Scientist: The target is a type II toxin-antitoxin system prevent-host-death family antitoxin from Microbacteriaceae, possibly a single domain of it: MERGESWVVEHGGHHYFTSAEMSQAFLNQADRAIASGEPTLVVLRHTKGVELLLITDASSFRVVSREAHARADRP

The starting nanobody, numbered sequentially along its chain, is: EVQLVESGGGLVQPGGSLRLSCAASDYTSSIFEIGWYRQAPGKGREFVAAIYRGGITNYADSVKGRFTISRDNSKNTVYLQMNSLRAEDTAVYYCAALVLGDLLREYWGQGTQVTVSS

The two are predicted to dock like this:
């Protein structure tokens, strides 16, 4: 979980730790899904495996740095 | 490479309004999303609103109907119009941009204080 887990994808109440490269691949697919106007399953590669995430529009997911994610959980 | 400068914070009474501005110094079409987060003292940083490069907007449930995000492409500036402000909106507001280049990057401003108090 060290270097290469600098990013987090948030979807459906879940958090997936991933790399900048995998997040960018996800975002490129998500961008095309949003442009299509139809709900689309998009592949996310992350530290615990691979997920198929339903992308309905830009509001169905968030991508943040791991540092920013950690700050969101602080009391 | 991208610098974000927030402005427009201040002290306002409950029910009042403020408009925050975020000027982006390196205006490229590579900005995937730009928006606002906030952090109150002793609490975690929370998403507020964002505008996606295709124009779709996204809001946290706590601000829907009261806050409006907009973009002026001629000025490379994103605005957050905050209406019907409540004490719970008191926080440091940060502008953030997610940029798709050769490598995914995230840029943050320095933050601007919004205080809602009678």
């Amino acid at each position: 979980m060290e270097r290469g887990e600098s990013w987090v994808v948030e979807h459906g109440g879940h958090h997936y730790f991933t790399s900048a490269e995998m997040s960018q691949a996800f975002l490129n697919q998500a961008d095309r899904a949003i442009a299509s106007g139809e709900p689309t399953l998009v592949v996310l590669r992350h530290t615990k495996g691979v997920e198929l995430l339903l992308i309905t529009d830009a509001s169905s997911f968030r991508v943040v740095s791991r540092e920013a994610h950690a700050r969101a959980d602080r009391p | 490479e991208v610098q974000l400068v927030e402005s427009g914070g201040g002290l306002v009474q409950p029910g009042g309004s403020l408009r925050l501005s975020c000027a982006a110094s390196d205006y490229t079409s590579s900005i995937f999303e730009i928006g606002w987060y906030r952090q109150a003292p002793g609490k975690g940083r929370e998403f507020v609103a964002a505008i996606y490069r295709g124009g779709i907007t996204n809001y946290a449930d706590s601000v829907k109907g009261r806050f409006t995000i907009s973009r002026d492409n001629s000025k490379n500036t994103v605005y957050l119009q905050m209406n019907s402000l409540r004490a719970e909106d008191t926080a440091v507001y940060y502008c953030a941009a997610l940029v798709l280049g050769d490598l995914l990057r995230e840029y943050w401003g320095q933050g601007t204080q919004v205080t809602v108090s009678s």

All structures and binding effects here are computed, not measured.

What does E106Y do in the binder's CDR3?

Colleague: It is predicted to destabilize the complex. Glu106 lies against the target's Trp7 and hydrogen bonds to Ser65, including its backbone. With tyrosine there is no reliable pose, so the new contacts are unknown. A bulky ring probably cannot reproduce those bonds to the target's strand. The starting design remains the running best.

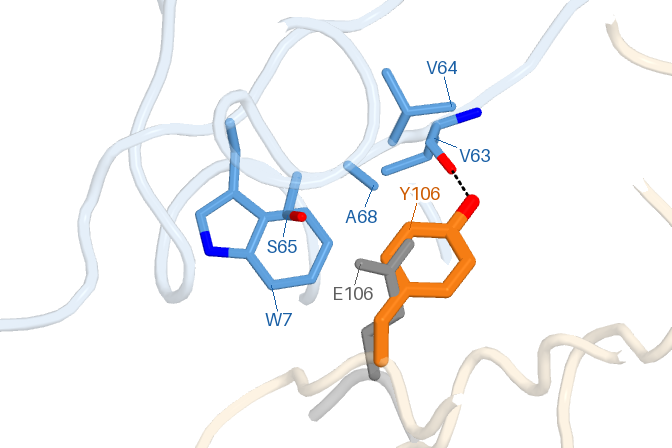
E106Y is shown near the target's Trp7, Val63, Val64 and Ser65, with the old side chain gray, the new one orange and target residues blue. The close-ups each come from a single predicted structure, whose polar contacts are dashed; the text goes by what most predictions agree on, which may be fewer bonds.

Scientist: What about I56G, in CDR2?

Colleague: This substitution is predicted to stabilize the complex, and it enters the running best. Ile56 only grazes the target's Ile34 and Ala58, and glycine keeps just a faint contact with Ala58. The contacts don't explain the gain, though dropping a branched side chain may let the loop settle more easily.

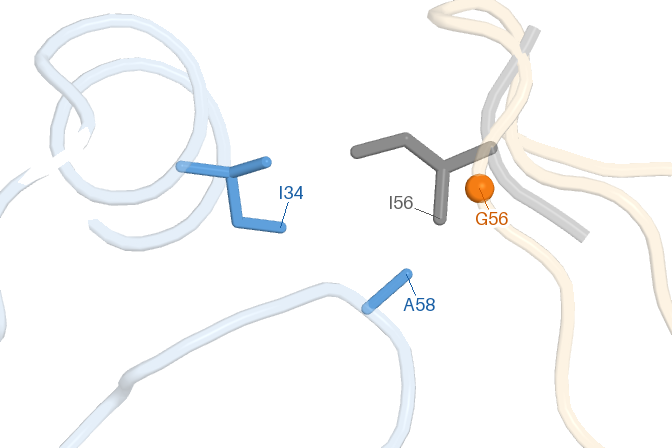
I56G is shown with the target's Ile34 and Ala58.

Scientist: How does L100A in CDR3 fare?

Colleague: It is predicted to destabilize the complex, so Leu100 stays. Leucine rests on Gln24 and Leu27 of the target's helix, while alanine hardly reaches Gln24. The binder's Phe32 also loses contact with the target's Asp31 and Phe61, which suggests that Leu100 helps seat the neighboring loop as well.

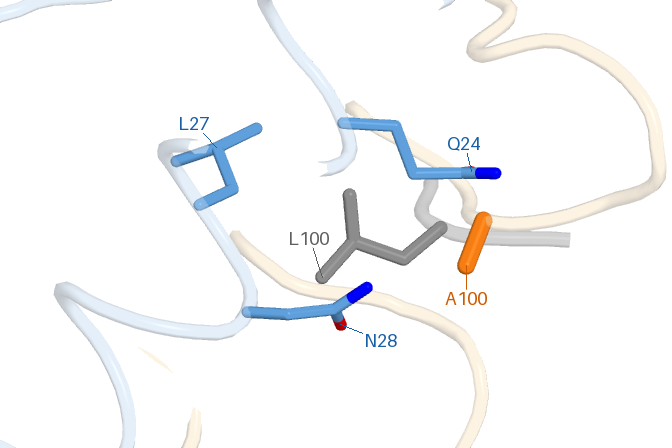
L100A is shown beside the target's Gln24, Leu27 and Asn28.

Scientist: What happens with Y52L, in CDR2?

Colleague: Leucine is predicted to stabilize the complex and is carried forward. Tyr52 hydrogen bonds to the target's Asp31 and leans on Asp31, Ile34 and Ala58. Leucine keeps only the Ala58 contact, so the contacts alone don't account for the result. Perhaps the large ring fits with some strain, or its hydrogen bond fails to repay the cost of displacing water from Asp31.

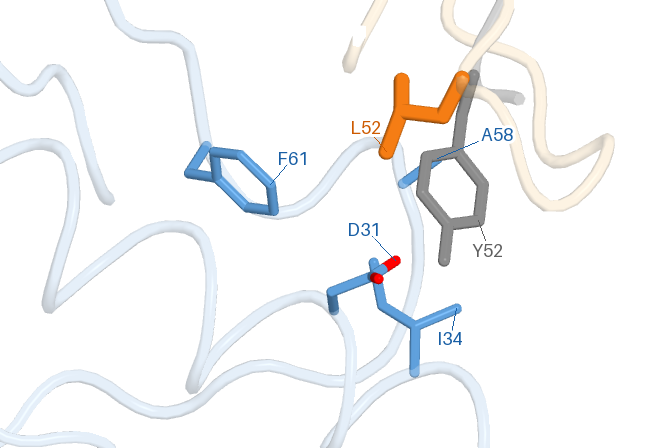
Y52L is shown with the target's Asp31, Ile34, Ala58 and Phe61.

Scientist: And F32H, in CDR1?

Colleague: That is predicted to destabilize the complex, and Phe32 is retained. Phenylalanine nestles against the target's Leu27, Asp31 and Phe61. Histidine stays on Leu27 and Asp31 and adds a hydrogen bond to Asp31, but loses Phe61.

Elsewhere, the binder's Arg53 gains a hydrogen bond to the target's Asn28, and the binder's Asn58 gains one to the backbone of the target's Ala58, while Leu104 in CDR3 leaves the target's Ser23. The added polar bonds apparently cannot replace a nonpolar ring that reaches Phe61.

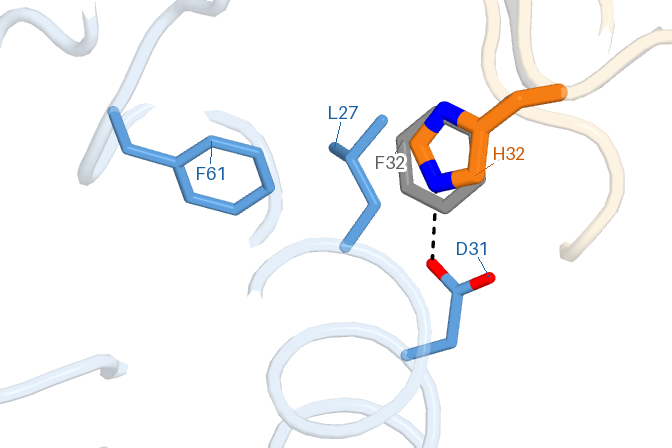
F32H is shown among the target's Leu27, Asp31 and Phe61.

Scientist: What does L52Q do in CDR2?

Colleague: It is predicted to leave the stability of the complex about the same, so the running best keeps Leu52. Glutamine sits against the target's Ala58 just as leucine does. Since a polar side chain serves equally well, moderate size seems to matter more here than hydrophobicity.

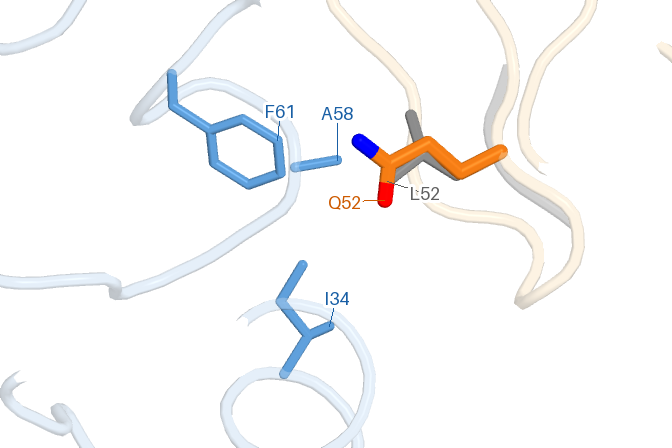
L52Q is shown near the target's Ile34, Ala58 and Phe61.

Scientist: How about G101A, in CDR3?

Colleague: The added methyl group is predicted to destabilize the complex, and glycine stays. Both residues hydrogen bond through their backbone to the target's Gln24. With alanine, the binder's Glu33 gains a salt bridge to the target's Arg62, but in CDR3 Leu98 loses the target's Leu27 and Leu104 loses its Ala20. The loop may need a backbone shape that glycine adopts most easily.

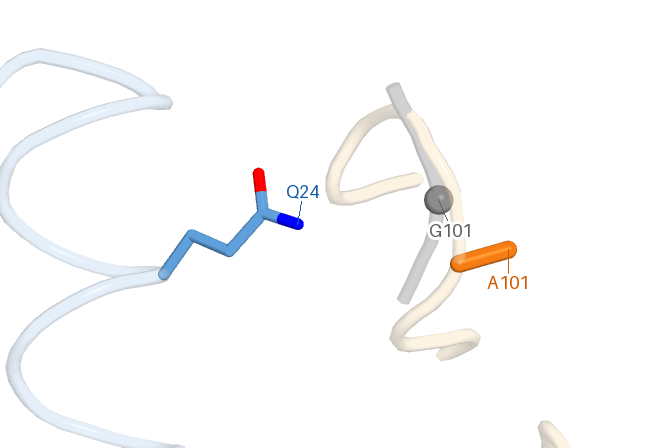
G101A is shown with the target's Gln24.

Scientist: What comes of D102N, the next position along?

Colleague: Essentially no change in stability is predicted, and Asp102 is kept. Aspartate and asparagine both merely brush the target's Gln24. The binder's Glu33 gains a salt bridge to the target's Arg62, while its Leu104 slips off the target's Ser23. The charge at this peripheral position appears to matter little.

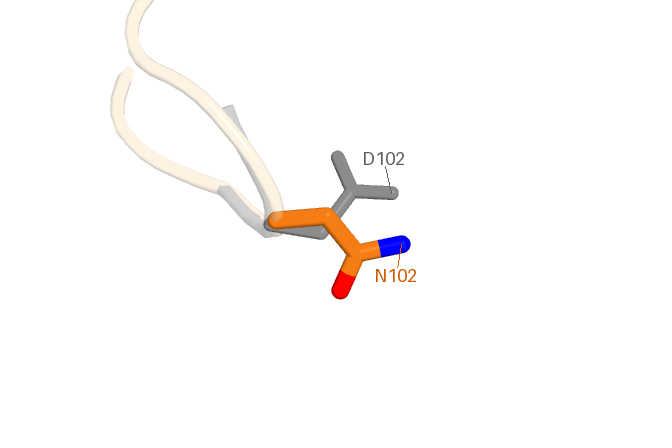
D102N is shown with no target residue close enough to be drawn.

Scientist: What is the prediction for F32L, in CDR1?

Colleague: It is predicted to destabilize the complex severely, so Phe32 remains. Phenylalanine spans the target's Leu27, Asp31 and Phe61, whereas the leucine variant cannot be placed with confidence. Taken with histidine, this suggests that neither a smaller polar ring nor a nonpolar branched chain will do. The site seems to want a flat, hydrophobic ring.

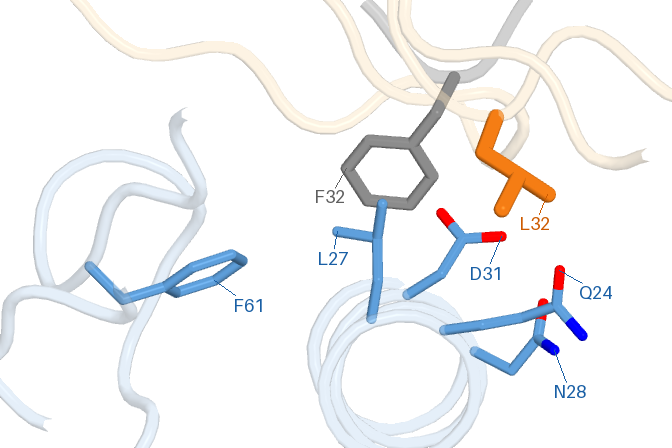
F32L is shown near the target's Gln24, Leu27, Asp31 and Phe61.

Scientist: And V99P, in CDR3?

Colleague: Proline is predicted to destabilize the complex greatly and is not carried forward. Val99 has only a glancing contact with the target's Gln24, and the variant gives no trustworthy pose. Losing so little contact hardly explains the result. Proline restricts the backbone and removes its amide hydrogen, which may distort the stretch holding the binder's Leu98 and Leu100.

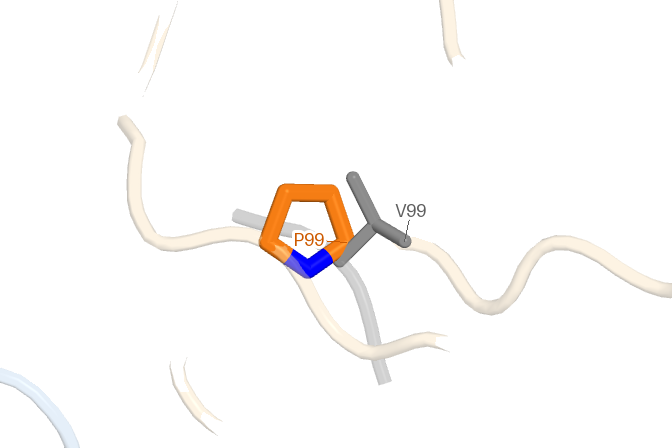
V99P is shown with no target residue near enough to appear.

Scientist: What does L98R do in the same loop?

Colleague: It is predicted to strongly destabilize the complex, so the running best keeps Leu98. That leucine fits against the target's Trp7, Leu27 and Val63, a hydrophobic patch where helix and strands meet. No dependable pose emerges with arginine. A long, charged side chain is probably costly to bury among those nonpolar groups.

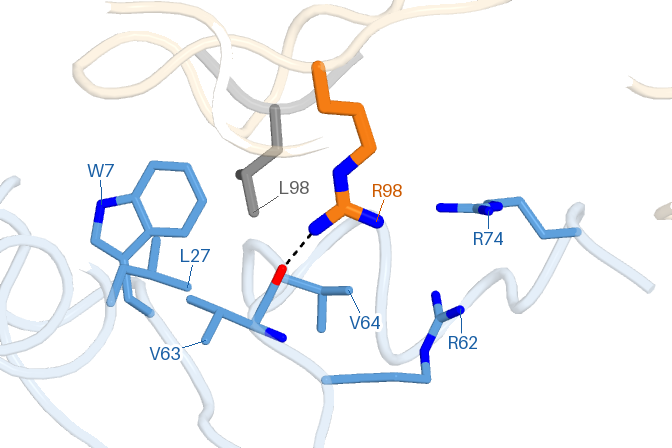
L98R is shown with the target's Trp7, Leu27, Arg62 and Val63.

Scientist: How does N58D in CDR2 turn out?

Colleague: It is predicted to stabilize the complex and joins the running best. The binder's Asn58 lies against Ala58 and Ser59 in a target loop. Aspartate preserves those contacts and adds a salt bridge to the target's Arg62.

The binder's Glu33 also pairs with Arg62, while its Tyr37 gives up a hydrogen bond to that arginine, and Leu103 in CDR3 meets the target's Ala20. The likely benefit is a complementary charge added with almost no change in shape.

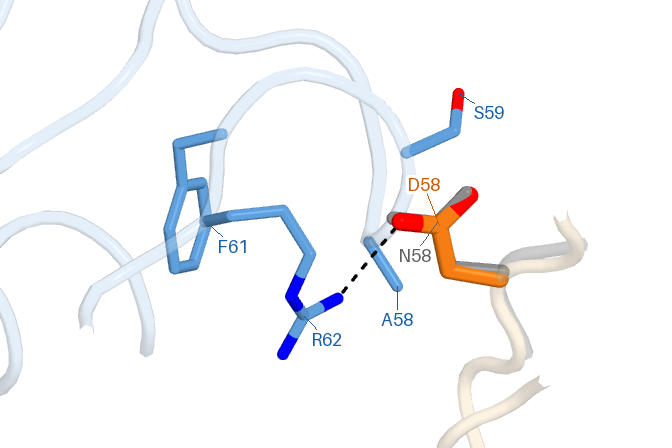
N58D is shown with the target's Ala58, Ser59, Phe61 and Arg62.

Scientist: What about E106Q, in CDR3?

Colleague: The complex is predicted to be about as stable as before, and Glu106 stays. Glutamine keeps the Trp7 contact and the hydrogen bonds to the target's Ser65 and its backbone, though it no longer presses against that serine. In the binder's framework, Tyr37 and Trp108 gain contacts with the target's Val64 and Ala68, respectively. Alongside the tyrosine result, this points to a need for a slender hydrogen-bonding side chain, with the charge optional.

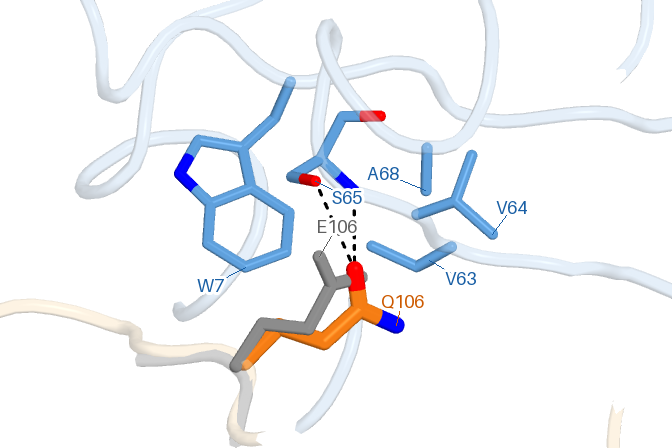
E106Q is shown near the target's Trp7, Val63, Val64 and Ser65.

Scientist: What happens with L104S, also in CDR3?

Colleague: Serine is predicted to destabilize the complex sharply, so Leu104 is kept. Leucine covers the target's Trp7, Ala20 and Leu27, while serine only skims Ala20. The binder's Leu103 takes up contacts with Trp7 and Ser23, including a backbone hydrogen bond to Trp7. However, its Leu98 loses Leu27, and its Glu106 loses Trp7 and the bond to the backbone of Ser65. Leu104 seems to anchor the whole loop, and its neighbor cannot make up for it.

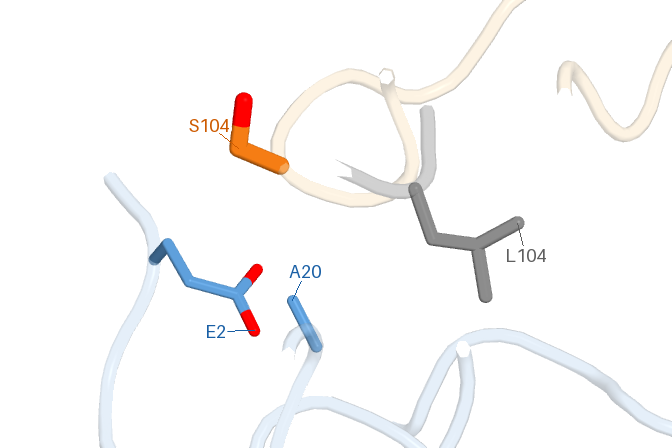
L104S is shown with the old binder laid onto the new pose, near the target's Glu2 and Ala20.

Scientist: What does L52Y do, now that the binder carries Asp58?

Colleague: Restoring tyrosine is predicted to destabilize the complex, and Leu52 remains. Leucine touches just the target's Ala58. Tyrosine also regains the hydrogen bond to Asp31 and the contacts with Asp31 and Ile34, but the binder's Asp58 comes away from the target's Ala58. This agrees with the earlier comparison and hints that the ring crowds this corner despite its extra contacts.

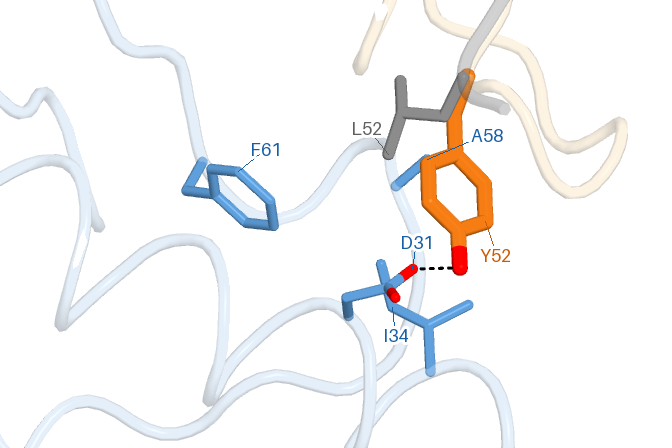
L52Y is shown with the target's Asp31, Ile34, Ala58 and Phe61.

Scientist: And R105T, in CDR3?

Colleague: It is predicted to make little difference to the stability of the complex, so Arg105 stays. Both side chains have only marginal contact with the target's Trp7. The framework's Gly44 gains a backbone hydrogen bond to the backbone of the target's Arg74, without evident benefit. Neither length nor positive charge seems necessary at position 105.

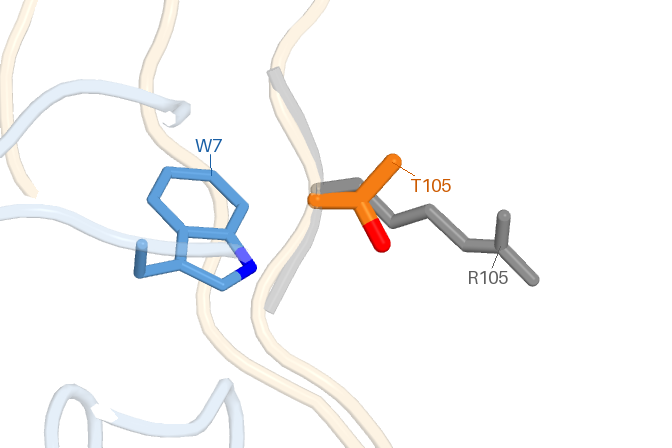
R105T is shown beside the target's Trp7.

Scientist: How does G101L in CDR3 fare?

Colleague: This substitution is predicted to destabilize the complex, leaving Gly101 in place. The backbone hydrogen bond to the target's Gln24 survives, and the binder's Leu104 gains another to Gln24, so the contacts don't explain the loss. With alanine also disfavored, a need for glycine's backbone freedom is a reasonable inference.

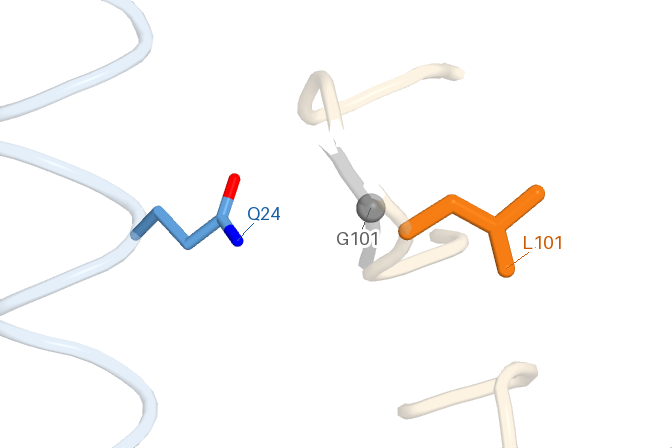
G101L is shown with the target's Gln24.

Scientist: Which design is best overall?

Colleague: The one combining I56G, Y52L and N58D, all in CDR2. It has a confidently modelled interface and is predicted to form a far more stable complex than the starting design. Its sequence is: EVQLVESGGGLVQPGGSLRLSCAASDYTSSIFEIGWYRQAPGKGREFVAAILRGGGTDYADSVKGRFTISRDNSKNTVYLQMNSLRAEDTAVYYCAALVLGDLLREYWGQGTQVTVSS

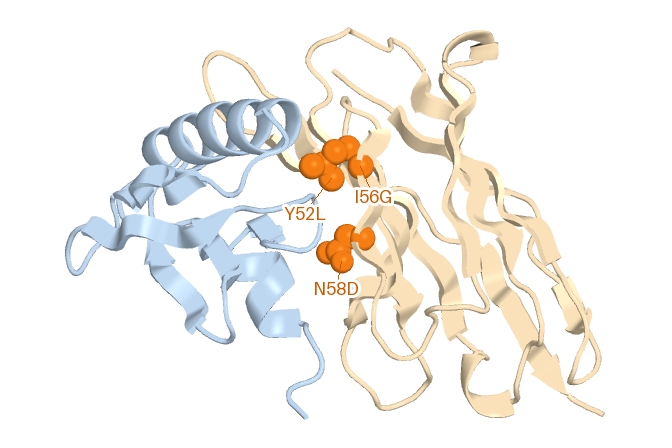
The whole final complex is shown with the target pale blue, the binder pale orange and the side chains that differ from the start as orange spheres.

Scientist: So what does this target want from a binder?

Colleague: The predictions favor a hydrophobic core around the target's Leu27, extending to Trp7, Val63 and Phe61. The binder supplies it with leucines at 98, 100 and 104 and a phenylalanine ring at 32. They also favor glycine at binder position 101, and glutamate or glutamine at 106 to hydrogen bond with the target's Ser65.

In CDR2, the preference is for leucine or glutamine at 52, glycine over isoleucine at 56, and aspartate at 58, which joins the binder's Glu33 in pairing with the target's Arg62. The binder's Arg53 forms a salt bridge with the target's Asp31, though no trial tests its value. Binder positions 102 and 105 tolerate the changes tried.

The predictions argue against shrinking the core side chains or putting a charge among them, against proline at 99 or a side chain at 101, and against tyrosine at 52 or 106. On this surface, an extra hydrogen bond appears to be worth less than a comfortable fit.